Engineer: The target is the ribonuclease P protein component from Flavobacteriales.

Target sequence: MSPTFRKNERLTAPQVMEKLFSEGQSVKQYPFRLHWYSGPEVTQPFQVALSVPKRKVNRAVRRNRIKRKMREAYRLHKEEWLGQVQEPTAAMIVYLDSEDRPLEELERKICVLFEAFLQQQAEREK

Starting nanobody, numbered sequentially along the chain: QVQLVESGGGLVQAGDSLRLACAASGITDNTYIMGWFRQAPGKEREYIARISGEVGFAYYADSVKGRYTISRDNAKNTAYLQMNSLKPEDTANYYCAATRSYSNLGLVSGWSYWGQGTQVTVSS

This is the structural model for those sequences.
Amino acid sequence: MSPTFRKNERLTAPQVMEKLFSEGQSVKQYPFRLHWYSGPEVTQPFQVALSVPKRKVNRAVRRNRIKRKMREAYRLHKEEWLGQVQEPTAAMIVYLDSEDRPLEELERKICVLFEAFLQQQAEREK
Amino acid sequence: QVQLVESGGGLVQAGDSLRLACAASGITDNTYIMGWFRQAPGKEREYIARISGEVGFAYYADSVKGRYTISRDNAKNTAYLQMNSLKPEDTANYYCAATRSYSNLGLVSGWSYWGQGTQVTVSS
């Protein structure tokens, strides 16, 4: 069975999303930024939302295509990282570019992004 | 074009430390992941550690966690493997490898370039 991306792995709770931006931290690995938050309201081991802002990519068809690629990149590689997340975490991955990019590039960049997140989370725990 | 040359192997006693180096040429950016494998006599080549170029994030196989440390110097295009508390079962030929892909990194097939190896022998 190939890796999945189930509903309980998706961040949808508005109050957690609000805390993510008001109290969370972030890492940047262009074309992505990851915001993350690990407060007591976070009950699942890891939940993520994927965002392609209208102000960056104004055509809905293109936004949806980029988001599908981001979801696929996350789904294919998440197992290498999730075992290293140190506390229950809510995250949002934001696309920062206006241009579409090949899936292979997005896969590499999402892996680098998560390495940066894990490093930042580990440094906070010290 | 991409060439990897290991150095630093040798004969040591149990409990000793040893530092391996892997010098890379033909790698012109920091998108390559560098890693180490080893092959003991009569065994398959075994993944032991890797380090990403862009973040410098290190991963370790369970067999070496806590005893080995991987590092890299991107200015010199060189990866290092510090091996501490060496045991006779660490005796192996140690291979450096490199790839740009995050696929199958625990397997030989996930790596695009290989060095010739450097022998480490640990006597009891």

Analyst: All structures and binding outcomes here are computational estimates, and none has been measured.

Engineer: Assess whether the binder swap G56R damages binding to the target.

Analyst: It doesn't; predicted binding improves. Position 56, in CDR2, only grazes target Q119 as either glycine or arginine, so the new side chain's contacts don't explain the gain. Its binder neighbour V55 now packs against Q119, which suggests the loop settles differently. G56R is kept, and this design becomes the template, the running best on which new swaps are made.

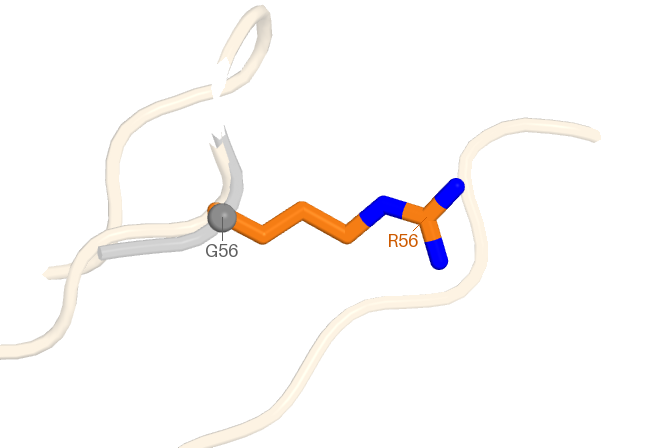
G56R, with no target residue near enough to draw; close-ups show the old side chain in gray, the new one in orange and target residues in blue. In every panel, a dashed line is a polar contact in that particular model; the text follows the consensus of the predictions, so the two can differ.

Engineer: How would R56E/Y102M change the interaction with the target?

Analyst: It would weaken it greatly, with no reliable binding pose predicted. In the template, Y102 of CDR3 lies against target R108, C111, V112 and E115, and hydrogen-bonds to E115. Methionine has neither the flat ring nor the hydroxyl, a plausible cause. But R56E reverses a charge near target Q119 at the same time, so the blame can't be divided. Neither swap is kept.

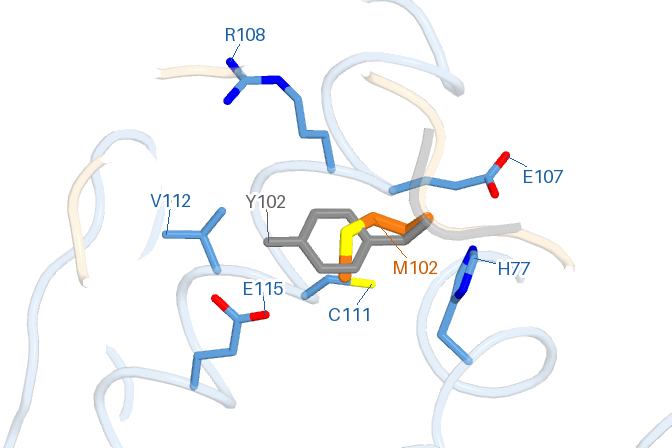
Y102M, laid onto the template's pose, with target H77, E107, R108, C111, V112 and E115.

Engineer: Explain how T31S/V55G changes binding to the target.

Analyst: It erodes predicted binding severely, leaving no dependable pose. Binder T31, in CDR1, sits by target R108. Binder V55 packs against target E115 and Q119, and its backbone hydrogen-bonds to Q119. Glycine removes that side chain and may loosen the loop, while serine removes only a methyl group. V55G is the likelier culprit, though this trial doesn't isolate it. The template stands.

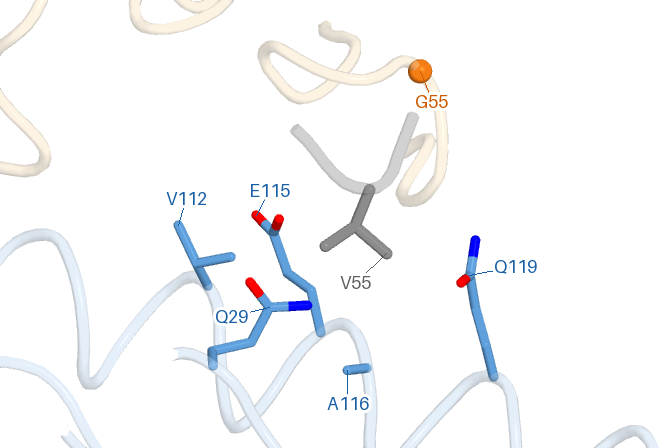
V55G, placed on the template's pose, with target Q29, V112, E115, A116 and Q119.

Engineer: After G106R, how well does this binder bind?

Analyst: Probably better than before. The CDR3 glycine makes no lasting contact, whereas arginine reaches target E80, lies against it and forms a salt bridge. Binder Y59 also gains packing on E80, although binder E54 loses its salt bridge to target K109. A long, positive side chain meeting an exposed acid seems to outweigh that loss. G106R joins G56R in the template.

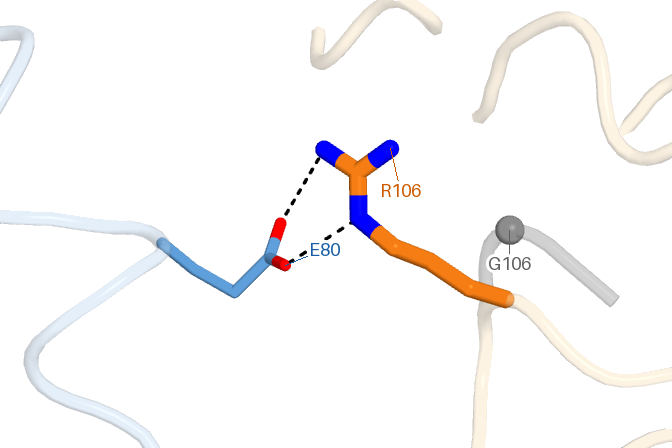
G106R with target E80.

Engineer: Does the binder bind the target better with F57V?

Analyst: No, the prediction is much worse. In CDR2, F57 spreads across target Q84, E115 and L118, while valine reaches only E115. The ring apparently covers a patch formed by the leucine and the carbon stretches of the polar side chains. Valine is hydrophobic too, but seems too short to span it. F57 stays.

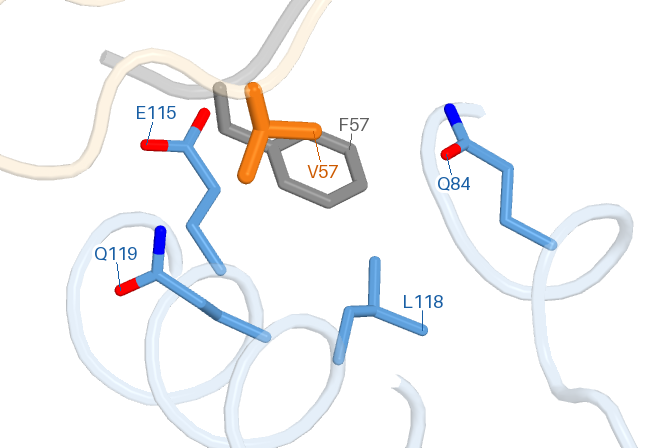
F57V with target Q84, E115, L118 and Q119.

Engineer: Assess whether V55I damages binding to the target.

Analyst: It doesn't; predicted binding is stable. Isoleucine retains valine's packing against target E115, A116 and Q119, as well as the backbone hydrogen bond to Q119, and also reaches V112. There seems to be room for a slightly larger branched side chain along this helix, but the added contact brings no clear benefit. The template keeps V55.

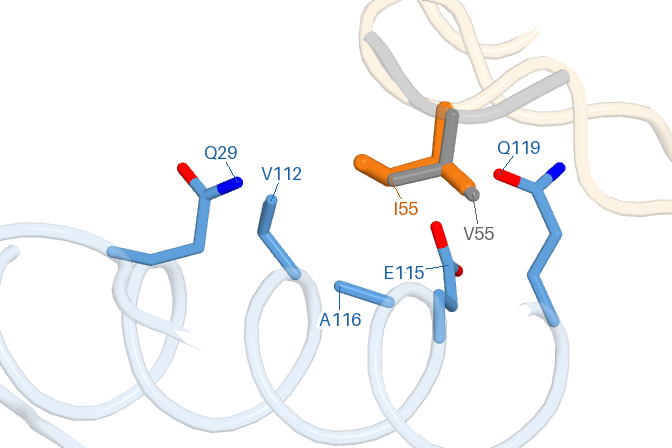
V55I with target Q29, V112, E115, A116 and Q119.

Engineer: How would F57N change the interaction with the target?

Analyst: It would weaken it sharply, and the prediction no longer settles on a pose. Asparagine is small and polar, a poor replacement for a ring resting on target Q84, E115 and L118. Together with the valine result, this suggests the position needs a broad nonpolar surface. The swap is dropped.

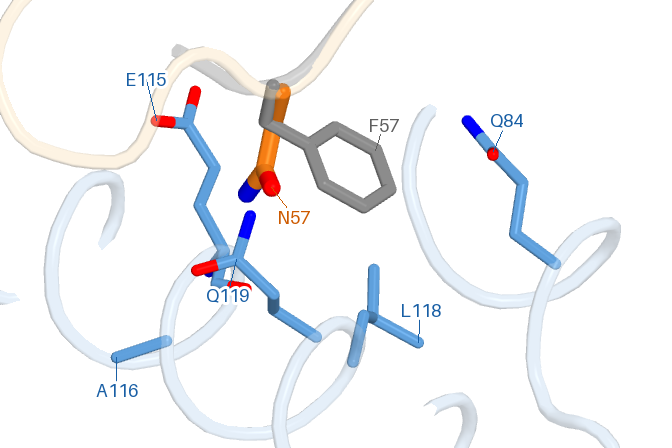
F57N, overlaid on the template's pose, with target Q84, E115, A116, L118 and Q119.

Engineer: Explain how Y59F changes binding to the target.

Analyst: It leaves predicted binding as is. Y59, in CDR2, packs against target E80 and E115 and hydrogen-bonds to E115. Phenylalanine gives up that bond but retains the packing and extends it to target W81 and Q84. Binder R106 meanwhile loses its packing on E80. The hydroxyl appears dispensable, perhaps because the new ring contacts compensate. The template is unchanged.

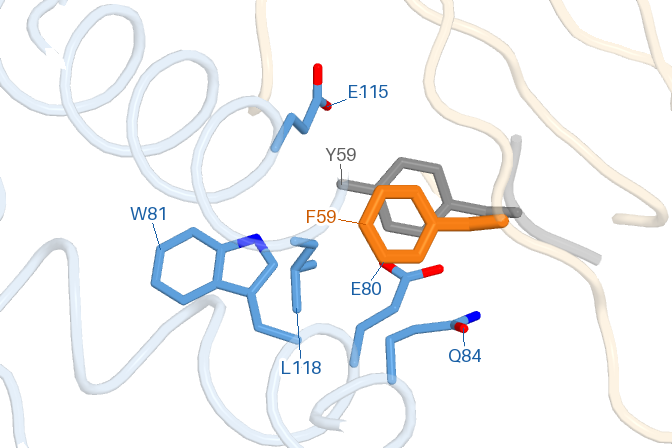
Y59F with target E80, W81, Q84, E115 and L118.

Engineer: After S101N, how well does this binder bind?

Analyst: Probably less well than before. S101, in CDR3, has no regular contact with the target, and asparagine merely brushes target E104, so the contacts don't account for the decline. The larger side chain might disturb the loop beside binder Y102, but that is conjecture. S101 stays.

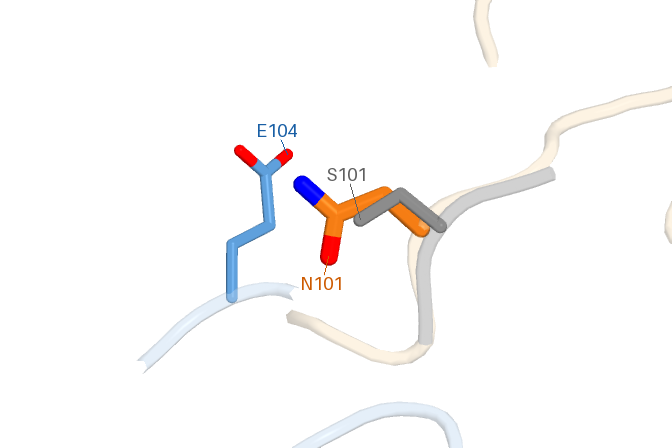
S101N with target E104.

Engineer: Does the binder bind the target better with I33N/R106T?

Analyst: No, it is predicted to be far worse. Threonine at 106 is short and uncharged, and loses arginine's salt bridge and packing with target E80. Binder position 33, in CDR1, makes no sustained target contact as either isoleucine or asparagine, so any effect there is probably indirect. This trial alone can't apportion the loss, and both swaps are discarded.

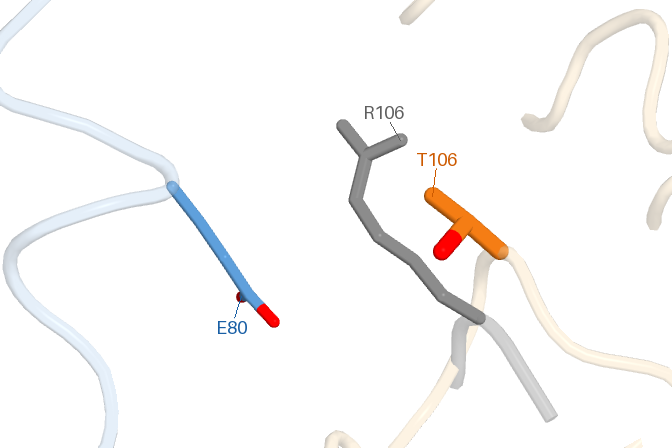
R106T with target E80.

Engineer: Assess whether S52H damages binding to the target.

Analyst: It does; predicted binding suffers badly, and no convincing pose remains. S52, in CDR2, hydrogen-bonds to target E115, which binder V55, F57, Y59 and Y102 also surround. Histidine can donate a hydrogen bond too, but its ring is probably too bulky for so crowded a spot. The template keeps serine.

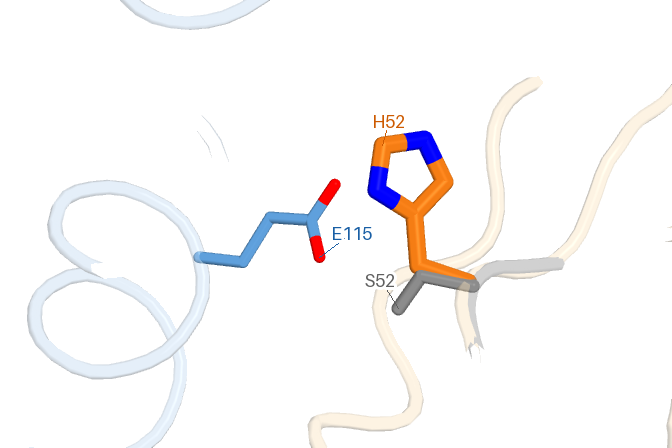
S52H, set onto the template's pose, with target E115.

Engineer: How would R50D change the interaction with the target?

Analyst: It would weaken it drastically, with the model unable to place the binder reliably. R50, in CDR2, forms a salt bridge with target E80. Aspartate removes that pairing and puts a negative charge on the side facing the acid. Lost attraction and new repulsion could both contribute. R50 stays.

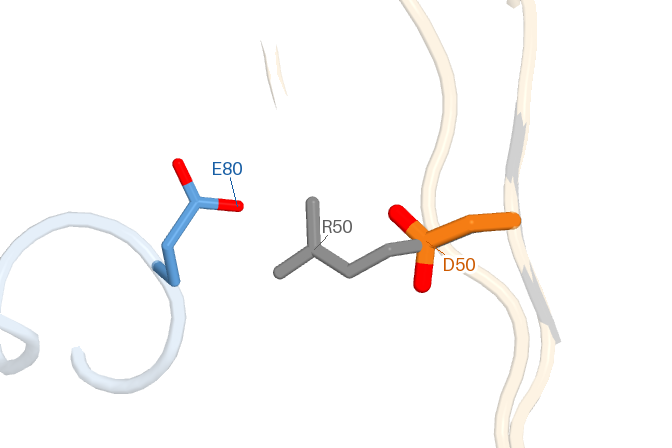
R50D, superimposed on the template's pose, with target E80.

Engineer: Explain how T31A changes binding to the target.

Analyst: It leaves predicted binding about where it is. Binder T31 only skims target R108 in the template, and alanine does the same. Threonine's hydroxyl and branching seem to add little here. That strengthens the suspicion that V55G drives the T31S/V55G loss, although serine itself is untested alone. The template doesn't change.

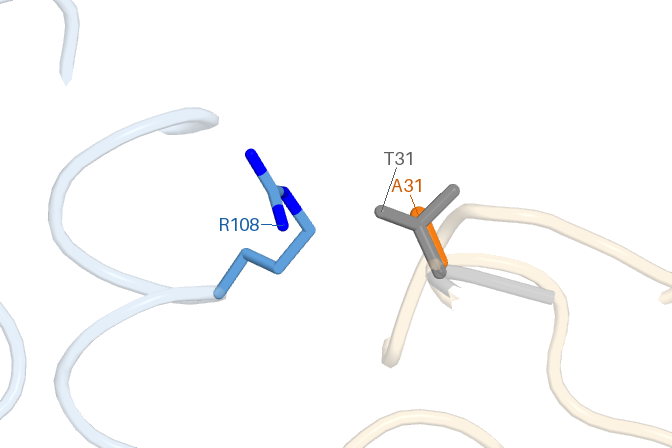
T31A with target R108.

Engineer: After S52G/R106G, how well does this binder bind?

Analyst: Probably less well than before. Glycine at 52 loses the hydrogen bond to target E115, and glycine at 106 leaves target E80 altogether. Binder R50 also loses its salt bridge to E80, and binder Y59 loses its E80 packing and E115 hydrogen bond. Y59 picks up target Q84 and binder E54 regains target K109, but apparently that is not enough.

Since R106G undoes an earlier gain, the cost of S52G itself is unclear. The pair still fares less badly than S52H, which fits the idea that bulk at 52 is worse than a gap. Neither swap is kept.

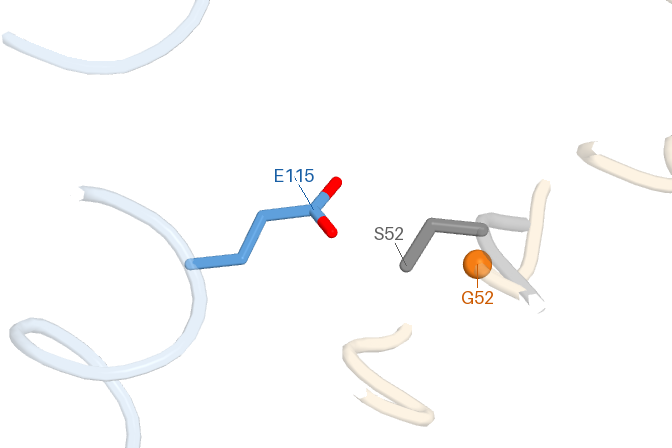
S52G with target E115.

Engineer: Does the binder bind the target better with R106T alone?

Analyst: No, predicted binding is worse. Arginine's salt bridge and packing with target E80 disappear, as does binder Y59's packing there. Like glycine, threonine lacks the reach and charge to engage this acid. The drop is smaller than with I33N/R106T, implying that I33N adds its own cost, perhaps by unsettling the binder's loops. R106 stays.

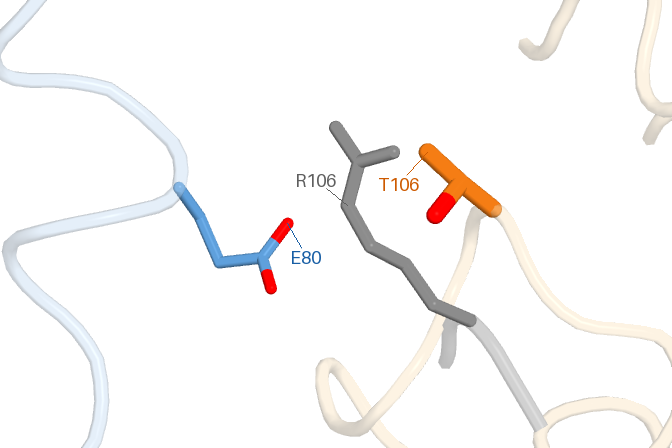
The single swap R106T with target E80.

Engineer: Assess whether F57T damages binding to the target.

Analyst: It does; predicted binding falls steeply, without a trustworthy pose. Threonine is about valine's size but more polar, and is unlikely to cover target Q84, E115 and L118 as the ring does. Valine, asparagine and threonine all fare far worse, so size probably matters here as well as hydrophobicity. F57 remains.

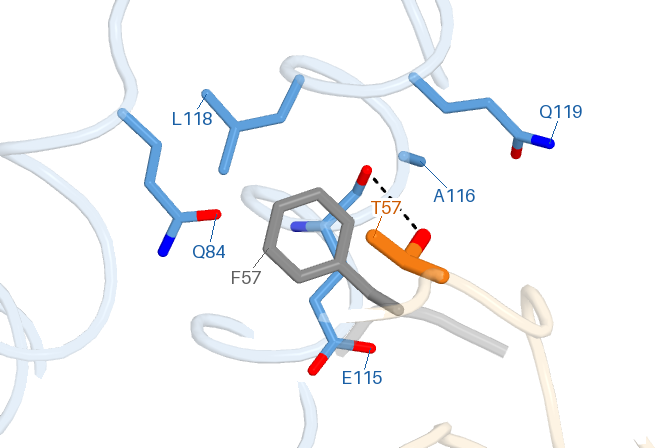
F57T, laid over the template's pose, with target Q84, E115, A116, L118 and Q119.

Engineer: How would T31K/Y59H change the interaction with the target?

Analyst: It would strengthen it, according to the prediction. Lysine at 31 packs against target R108, which threonine only skims, though this brings like charges close together. Histidine at 59 gives up tyrosine's contacts with target E80 and E115 and just brushes Q84. Binder E54 recovers its salt bridge to target K109, while binder V55 loses packing on target A116 and binder R106 loses packing on E80 but keeps the salt bridge.

These mixed changes don't clearly explain the gain, and neither swap is tested alone, so neither gets the credit. Both enter the template.

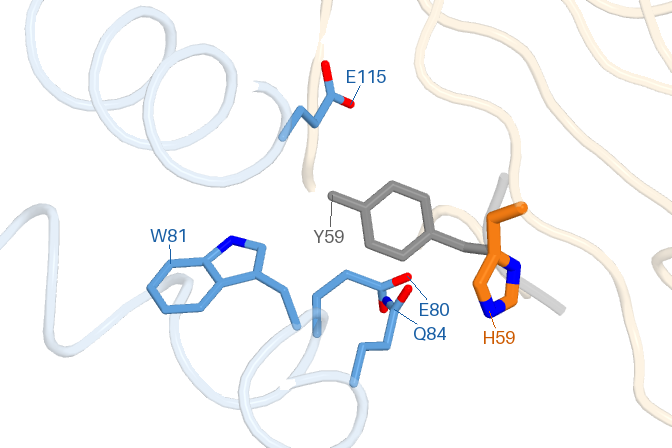
Y59H with target E80, W81, Q84 and E115.

Engineer: Which design is best overall?

Analyst: The one carrying T31K/G56R/Y59H/G106R. It is predicted to bind far better than the starting nanobody, with a confidently modelled interface.

Its sequence: QVQLVESGGGLVQAGDSLRLACAASGITDNKYIMGWFRQAPGKEREYIARISGEVRFAHYADSVKGRYTISRDNAKNTAYLQMNSLKPEDTANYYCAATRSYSNLRLVSGWSYWGQGTQVTVSS

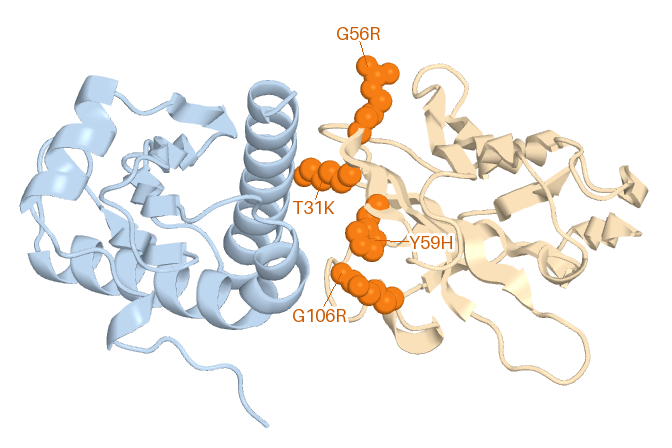
The whole final complex, with the target in pale blue, the binder in pale orange and the side chains that differ from the start as orange spheres.

Engineer: What does this target want from a binder?

Analyst: The predictions favor covering the target's helical face from R108 to Q119 while pairing with E80 on another helix. Around target E115, they favor a small hydrogen-bond donor at binder 52, a branched hydrophobic residue such as valine or isoleucine at 55, and a large ring at 57 that reaches target L118. Binder Y102 supplies another ring and a hydrogen bond to E115, though it is only changed as part of a pair.

Charge is best matched locally. Binder R50 and R106 meet target E80, while binder E54, never varied, meets target R108 and K109. Arginine at binder 56 is favored without a clear direct contact. Positions 31 and 59 look more permissive, with lysine and histidine favored as a pair.

The predictions argue against small side chains at binder 57, bulk at 52, an acid at 50, short neutral residues at 106 and probably glycine at 55. They also disfavor asparagine at 101 and apparently at 33, so even residues with no lasting target contact deserve care.